Reshaping a nanobody against a bacterial GIY-YIG domain protein

The starting design is a 116-residue nanobody that sets all three of its CDR loops against a largely helical face of its target, a bacterial GIY-YIG domain-containing protein.

Target sequence: MDDAYVYILRCSDNSLYTGWTNDIKNRLDKHNKGKGAKYTRARRPCKLVFYKKVNNKNKAMQIEYRIKRLNKKYKENIVDNFDRKKLELID

Starting nanobody: QVQLQESGGGLVQPGGSLRLSCAASGDVSSILFMGWYRQSPGKQRELVATINSDGNTYHVYSVKGRFTISRENAKNAWYLQMNSLKPEDTGVYYCHALDTSLTESWGQGTQVTVSS

Modelled complex:
Amino acid sequence: MDDAYVYILRCSDNSLYTGWTNDIKNRLDKHNKGKGAKYTRARRPCKLVFYKKVNNKNKAMQIEYRIKRLNKKYKENIVDNFDRKKLELID
Amino acid sequence: QVQLQESGGGLVQPGGSLRLSCAASGDVSSILFMGWYRQSPGKQRELVATINSDGNTYHVYSVKGRFTISRENAKNAWYLQMNSLKPEDTGVYYCHALDTSLTESWGQGTQVTVSS
């Protein structure tokens, strides 16, 4: 079973970016160094505001896809329900 | 902590119809995505259809035009109307939910058999 994560970043323009990764710390660092994605490169700095460990890469990609298709208010609801104390576990 | 219960499975002849129901209980206000999966004999569980809390639906190509997912918010329930059933639709059908914390819930499954 390959561990994977779905995550959401808050970008500098207050927009949300959804992604998946097997390494949250490394992926966030790449985004903020401009090596992550075109969307986030233009909107640095980006802050981690949600993550969830899932069972495998295929599941993470499916969930990422479904979240990306939601309008912003549902993405904000996901972020608002996230226990902010879990951000300390990443760094 | 959402509990899901399926009903409506059974034996039907090719070309027939069935309507599956999924009833949710527990922390139902947090459900974000609702759906149906199936597992055919000798195969892995696969997605059939989803409906999001914003009302958007998705159906996999093999069932598009024959199956319709819908929901009834007042009853915390969603449904799969299956028309023009084929032998290859045979399998165990599972209802599925994903909440705003991305926690999954699964039903126990209901058998659908399409055979003459």

Residues are numbered sequentially along each chain, not by an antibody scheme. CDR1 lies across the target's Arg66, Ile67, Leu70, Tyr74 and Ile78, and CDR2 leans on Arg66, Leu70 and Tyr74. CDR3 reaches from the helices to the strand residues Val6, Phe50 and Lys52. All structures and changes in binding described here are predicted, not measured. Each design is built on the best so far, the incumbent, and compared with it.

The first swap, T103S, removes a methyl group from a CDR3 threonine that hydrogen-bonds to the target's Lys52. With T103S in place, the target is predicted to be engaged as well as by the incumbent. Serine keeps the hydroxyl, but the variant's placement is too uncertain to say whether the bond survives. Thr103 stays.

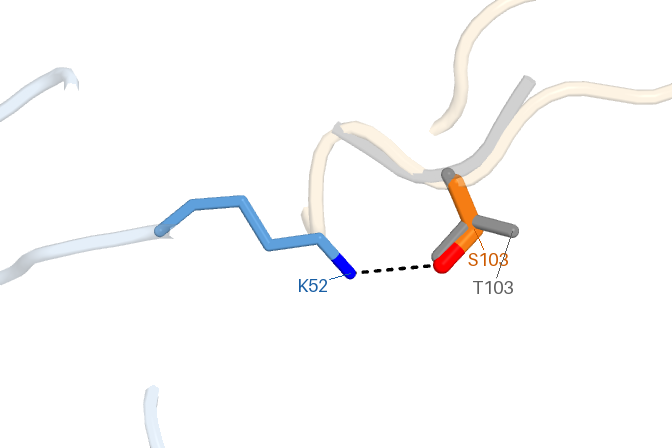
T103S beside the target's Lys52, with the old side chain gray, the new one orange and target residues blue. Here and below, any dashes link polar atoms that lie close in one sampled model; the text counts only contacts that most of the models share.

F33Y/L98F alters Phe33 in CDR1, which rests on the target's Arg66, Ile67 and Leu70, and Leu98 in CDR3, which touches its Ile63. The pair is likely a setback and is dropped. No reliable binding arrangement emerges. Both side chains grow, so crowding is possible, but neither can be singled out.

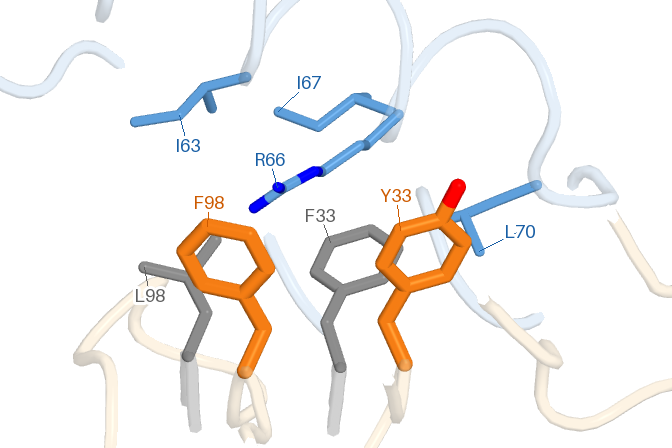
F33Y/L98F with the target's Ile63, Arg66, Ile67 and Leu70.

L32I moves the branch point of a CDR1 leucine nestled against the target's Leu70, Tyr74 and Ile78. Predicted binding by the variant resembles that of the incumbent, which stands. Ile32 reaches only Ile78, while the binder's Asp54 gains a hydrogen bond to the target's Asn71. The loss and gain may offset each other.

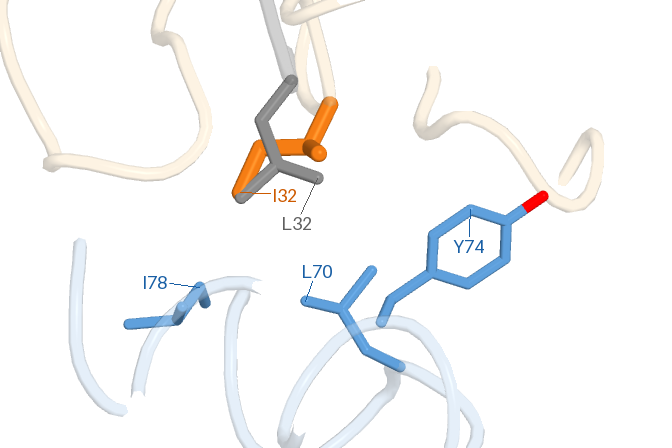
L32I with the target's Leu70, Tyr74 and Ile78.

F33M/E104D replaces the ring lying on the target's Arg66, Ile67 and Leu70, and shortens the CDR3 glutamate that forms a salt bridge with its Lys59. According to the prediction, this makes the binder worse at holding the target, and it is set aside. The complex is poorly defined. Methionine lacks the ring's flat face and aspartate has less reach, so either could be responsible.

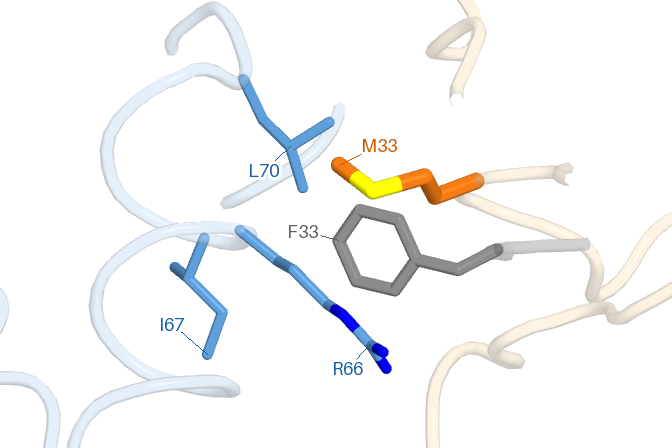
F33M with the target's Arg66, Ile67 and Leu70.

D54K reverses the charge of a CDR2 aspartate lying against the target's Tyr74. With D54K in place, the target is expected to be engaged worse than by the incumbent, so Asp54 remains. The variant finds no dependable position. Nearby target residues include Arg69 and several lysines, which may make a positive charge unwelcome at this spot.

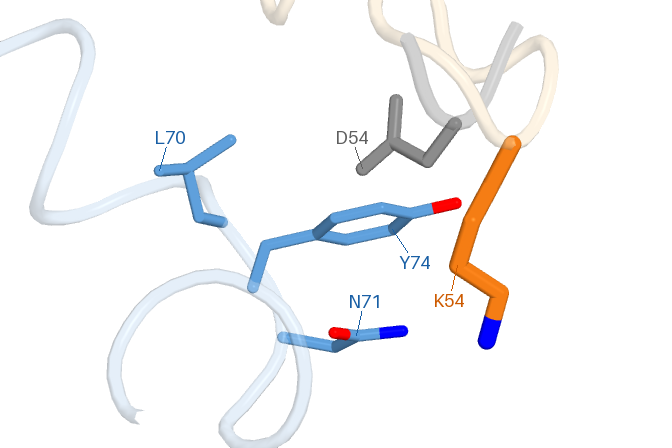
D54K with the target's Leu70, Asn71 and Tyr74.

D54K/T103Y combines that reversal beside the target's Tyr74 with a large ring in place of the threonine bonded to its Lys52. This is likely a step backward, and neither swap is kept. Placement is again uncertain. Since D54K alone is unfavorable, little can be learned about Tyr103.

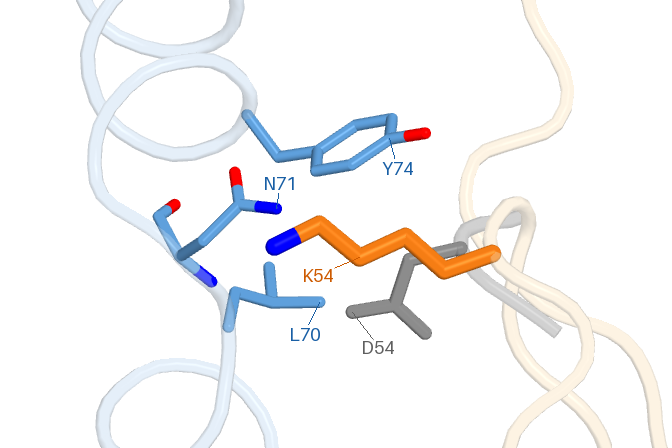
D54K near the target's Leu70, Asn71 and Tyr74, with the variant laid onto the earlier design's pose.

L98I/T100W changes two CDR3 residues: the leucine on the target's Ile63 and the threonine hydrogen-bonded to its Asn81. Computed binding is comparable to that of the incumbent, which stays. Trp100 spreads over the target's Tyr74, Asn77 and Ile78, but Ile98 only grazes Ile63 and Arg66, and the binder's Leu32 and Ser53 lose touch with Tyr74. The big ring appears to trade existing contacts for new ones.

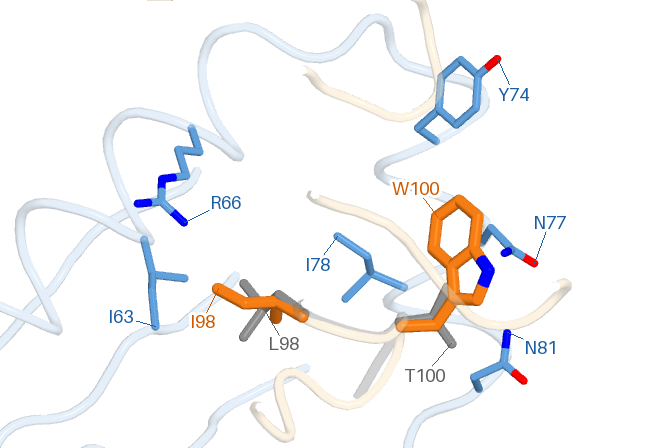
L98I/T100W with the target's Ile63, Arg66, Tyr74, Asn77, Ile78 and Asn81.

F33Y/L98S adds a hydroxyl to the ring on the target's Arg66, Ile67 and Leu70, and shrinks the leucine on its Ile63. The prediction is a weaker hold on the target, and the pair is discarded. No trustworthy structure results. Tyr33 is common to this design and F33Y/L98F, but leucine may simply suit position 98 better than either replacement.

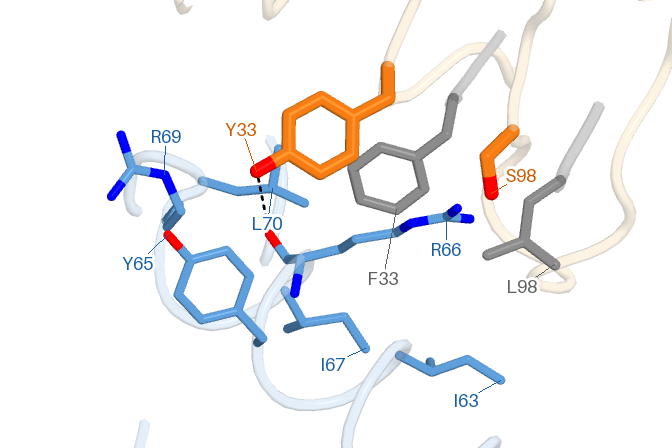
F33Y/L98S with the target's Ile63, Tyr65, Arg66, Ile67, Arg69 and Leu70.

F33D/S53V puts a small acid in place of that same ring, and valine in place of the CDR2 serine touching the target's Tyr74. With both in place, the target is predicted to be engaged far better, and this design becomes the incumbent. Asp33 forms a salt bridge with the target's Arg66, while Val53 offers Tyr74 a nonpolar surface. The binder's Tyr37 and His96 also gain hydrogen bonds to Arg66, and its Thr57 gains a backbone hydrogen bond with Arg69, although Leu102 leaves the target's Lys52 and Ile63. Removing the ring plausibly lets polar partners gather around Arg66, but the two swaps share the credit.

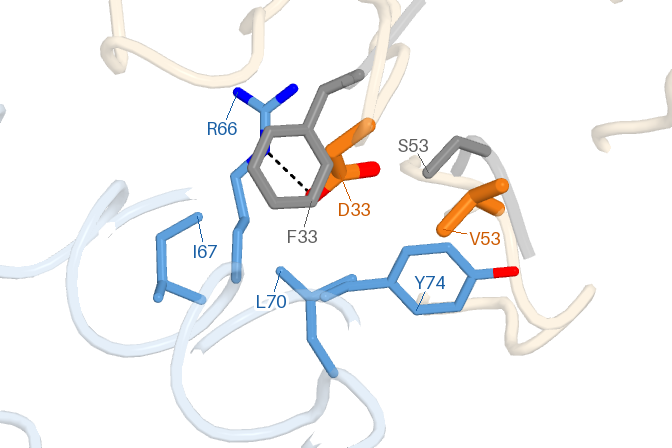
F33D/S53V with the target's Arg66, Ile67, Leu70 and Tyr74.

D54R/L102H replaces Asp54, which now hydrogen-bonds to the backbone of the target's Asn71 as well as touching Tyr74, and Leu102 in CDR3, which sits on the target's Phe50 and Ile67. This is likely a large setback, and it is not adopted. The binder has no well-defined position. Arginine may repeat lysine's difficulty at 54, and histidine brings polar atoms to a hydrophobic patch.

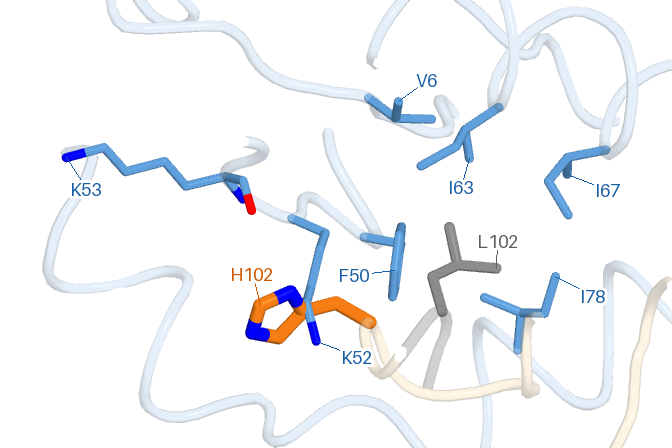
L102H near the target's Val6, Phe50, Lys52, Lys53, Ile63, Ile67 and Ile78, with the variant laid onto the earlier design's pose.

V53L/S101D enlarges the valine on the target's Tyr74 and charges a CDR3 serine that just brushes its Phe50, Lys52 and Asn81. Modelled binding trails that of the incumbent, which is retained. Leu53 still meets Tyr74, and Asp101 has a backbone hydrogen bond with Lys52 but no salt bridge. These contacts do not explain the decline.

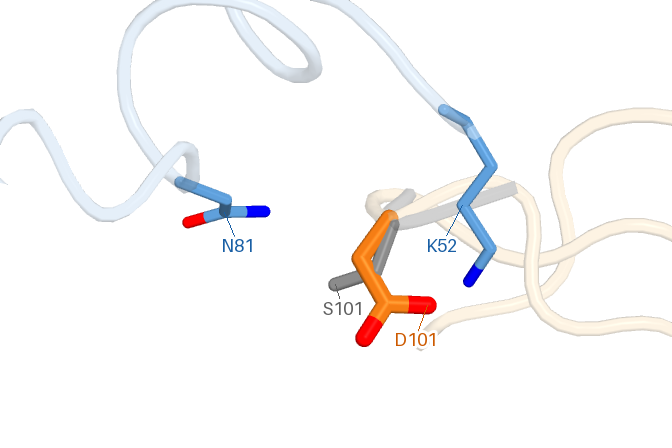
S101D with the target's Lys52 and Asn81.

L32E puts an acid in place of the leucine against the target's Leu70, Tyr74 and Ile78. According to the prediction, the binder becomes far worse at holding the target, so Leu32 stays. No convincing complex forms. Given that isoleucine was tolerated, the probable cause is the cost of pressing a charge against hydrophobic side chains.

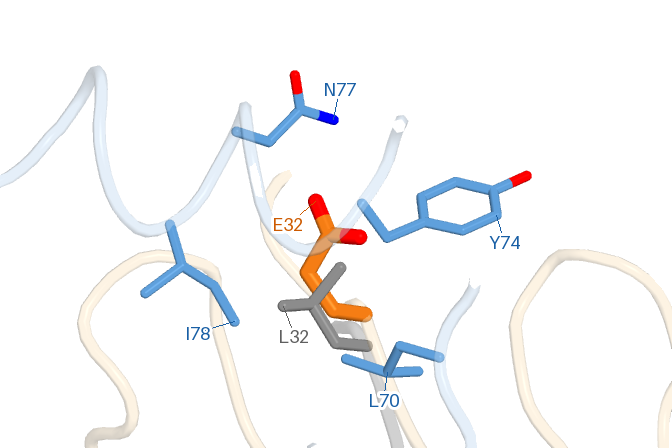
L32E with the target's Leu70, Tyr74, Asn77 and Ile78.

T100N exchanges the hydroxyl bonded to the target's Asn81 for an amide. With T100N in place, the target is expected to be engaged better, and the swap passes into a new incumbent. Asn100 hydrogen-bonds to the target's Asn77. An amide can both donate and accept, and its slightly longer reach may suit the neighboring asparagines on this helix.

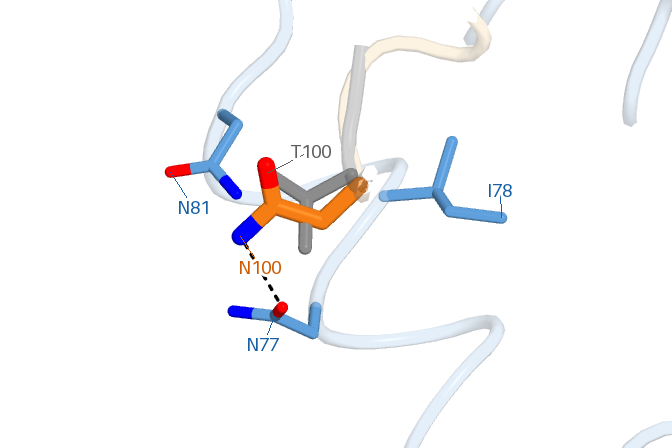
T100N with the target's Asn77, Ile78 and Asn81.

D33V/V53S removes the acid paired with the target's Arg66 and restores serine against its Tyr74. This is likely a major step backward and is not carried forward. The binder shifts: Val33 makes only glancing contact with the target's Leu70, though Ser53 still touches Tyr74. The binder's Leu102 regains the target's Ile63, but Tyr37, Asp54 and Tyr58 lose their links to Gln62, Asn71 and Tyr65, respectively. The salt bridge may help fix the whole orientation, although its loss is not tested alone.

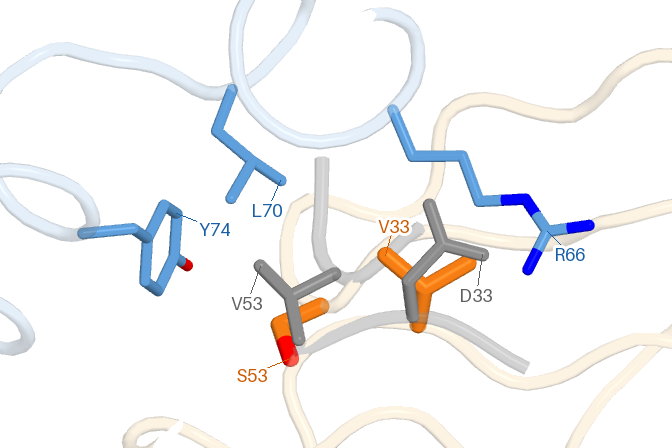
D33V/V53S with the target's Arg66, Leu70 and Tyr74.

H96I/N100P replaces two CDR3 hydrogen-bonding residues, the histidine at the target's Arg66 and the asparagine at its Asn77. Predicted binding falls short of the incumbent's, and both originals stay. Ile96 scarcely reaches Arg66, and Pro100 rests on Asn77 and Asn81 without bonding. Other contacts rearrange, including a new salt bridge from the binder's Glu104 to Arg66, but apparently fail to make up for the lost hydrogen bonds.

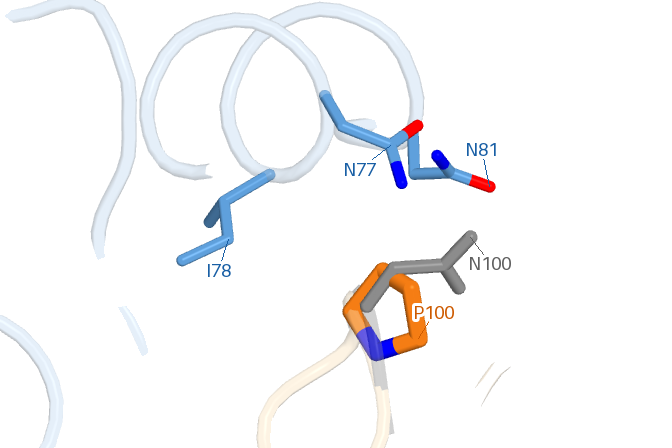
N100P with the target's Asn77, Ile78 and Asn81.

D54H substitutes a ring for the aspartate that meets the target's Asn71 backbone and Tyr74. According to the prediction, the binder is no better or worse at holding the target, and Asp54 is kept. His54 preserves both contacts and also lies against Leu70 and Asn71. The binder's Asn100 gains a backbone hydrogen bond with the target's Asn81, while Thr103 loses its bond to Lys52. Position 54 seems not to require a negative charge, since a largely neutral hydrogen-bonding ring serves.

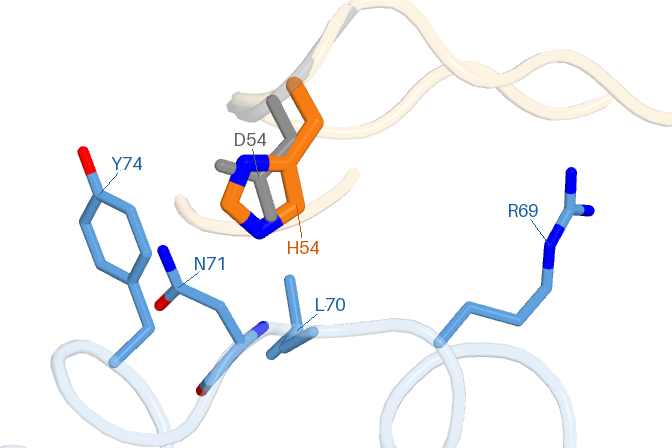
D54H with the target's Arg69, Leu70, Asn71 and Tyr74.

M34I/N56R changes two marginal contacts, a CDR1 methionine skimming the target's Arg66 and a CDR2 asparagine skimming its Arg69. With these in place, the target is predicted to be engaged better, and the design becomes the incumbent. Ile34 remains marginal. Arg56 lies along Arg69 and hydrogen-bonds to its backbone, and the binder's Asp54 adds contact and a hydrogen bond with Asn71. These gains may outweigh repulsion between the arginines, though a contribution from Ile34 cannot be excluded.

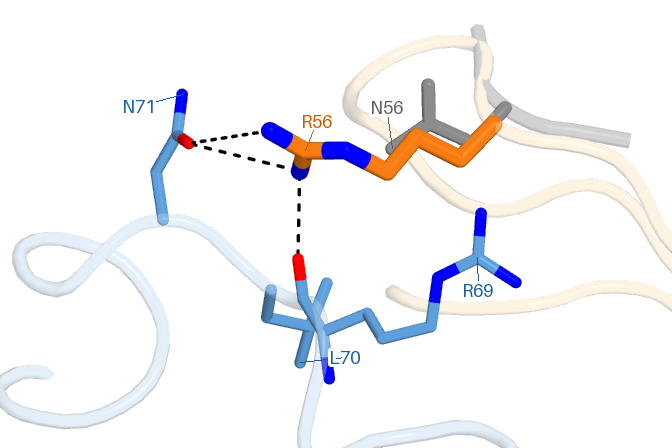
N56R with the target's Arg69, Leu70 and Asn71.

G35E/N100M adds an acid at a CDR1 glycine just within reach of the target's Arg66, and replaces the asparagine now bonded to both Asn77 and Asn81. This is likely a severe setback, and the incumbent stands. Glu35 forms a salt bridge with Arg66, but the binder's Asp33 no longer fits snugly against that arginine, and its Leu32 and Tyr37 lose the target's Tyr74 and Gln62. Met100 merely touches Asn81. Crowding around Arg66 and loss of the amide could each outweigh the gains, which include new contacts from the binder's Ser101 and Leu102.

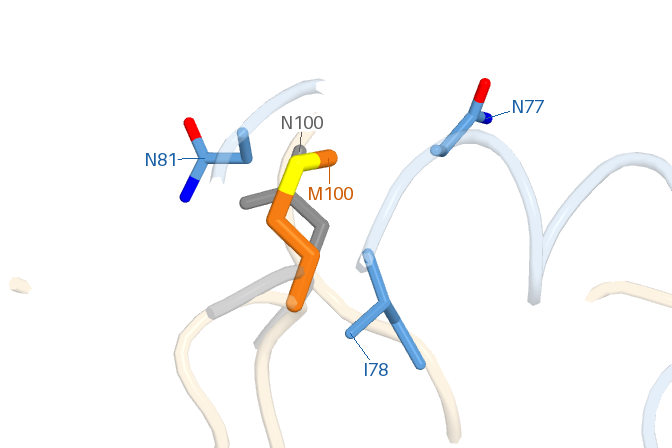
N100M with the target's Asn77, Ile78 and Asn81.

L102F enlarges the leucine on the target's Phe50 and Ile67. Computed binding lags far behind that of the incumbent, so Leu102 remains. Phe102 keeps both partners and adds Lys52, Ile63 and Ile78. The binder's Thr57 gains a backbone hydrogen bond with the target's Arg69, while Leu98 loses contact with Arg66. The contacts do not account for so large a drop, though the rigid ring may strain the loop.

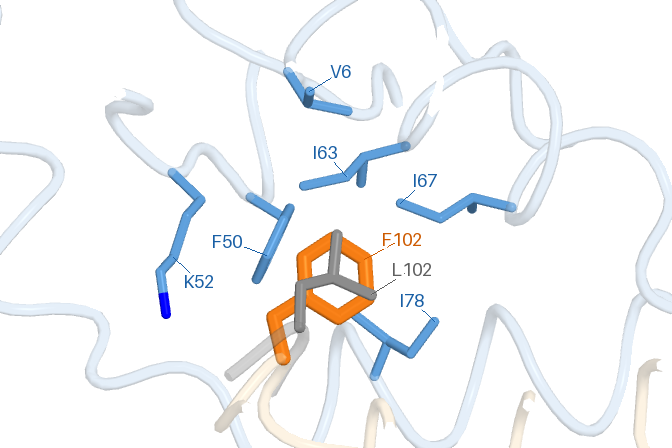
L102F with the target's Val6, Phe50, Lys52, Ile63, Ile67 and Ile78.

The best design overall carries F33D/M34I/S53V/N56R/T100N. It is predicted to bind far better than the starting nanobody, and its interface is modelled with confidence.

Final nanobody: QVQLQESGGGLVQPGGSLRLSCAASGDVSSILDIGWYRQSPGKQRELVATINVDGRTYHVYSVKGRFTISRENAKNAWYLQMNSLKPEDTGVYYCHALDNSLTESWGQGTQVTVSS

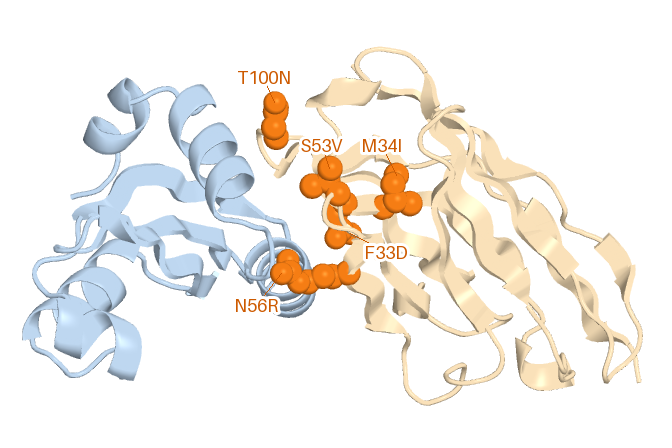
The final complex, with the target pale blue, the binder pale orange and side chains that differ from the start as orange spheres.

The predictions favor a binder that surrounds the target's Arg66 with polar partners: a short acid at 33, supported by hydrogen bonds from His96 and the framework residue Tyr37. They favor moderate aliphatic side chains on the hydrophobic surfaces, with Leu32 on the target's Leu70, Tyr74 and Ile78, Val53 on Tyr74, Leu98 on Ile63, and Leu102 on Phe50 and Ile67. Around the rim, they favor asparagine at 100 for the target's Asn77 and Asn81, aspartate or histidine at 54 for Asn71, and arginine at 56 for the backbone of Arg69, with Glu104 still paired to Lys59. The evidence for positions 33, 53, 56, 96, 98 and 104 comes only from combined swaps.

The clearest things to avoid, in these predictions, are an acid at 32, lysine at 54 and phenylalanine at 102. Designs with arginine at 54 and histidine at 102, a second acid at 35, or proline or methionine at 100 also fare poorly, though there the blame is shared. Extra contacts alone do not bring better predicted binding, and the favored side chains are those that match the local chemistry while leaving their neighbors in place.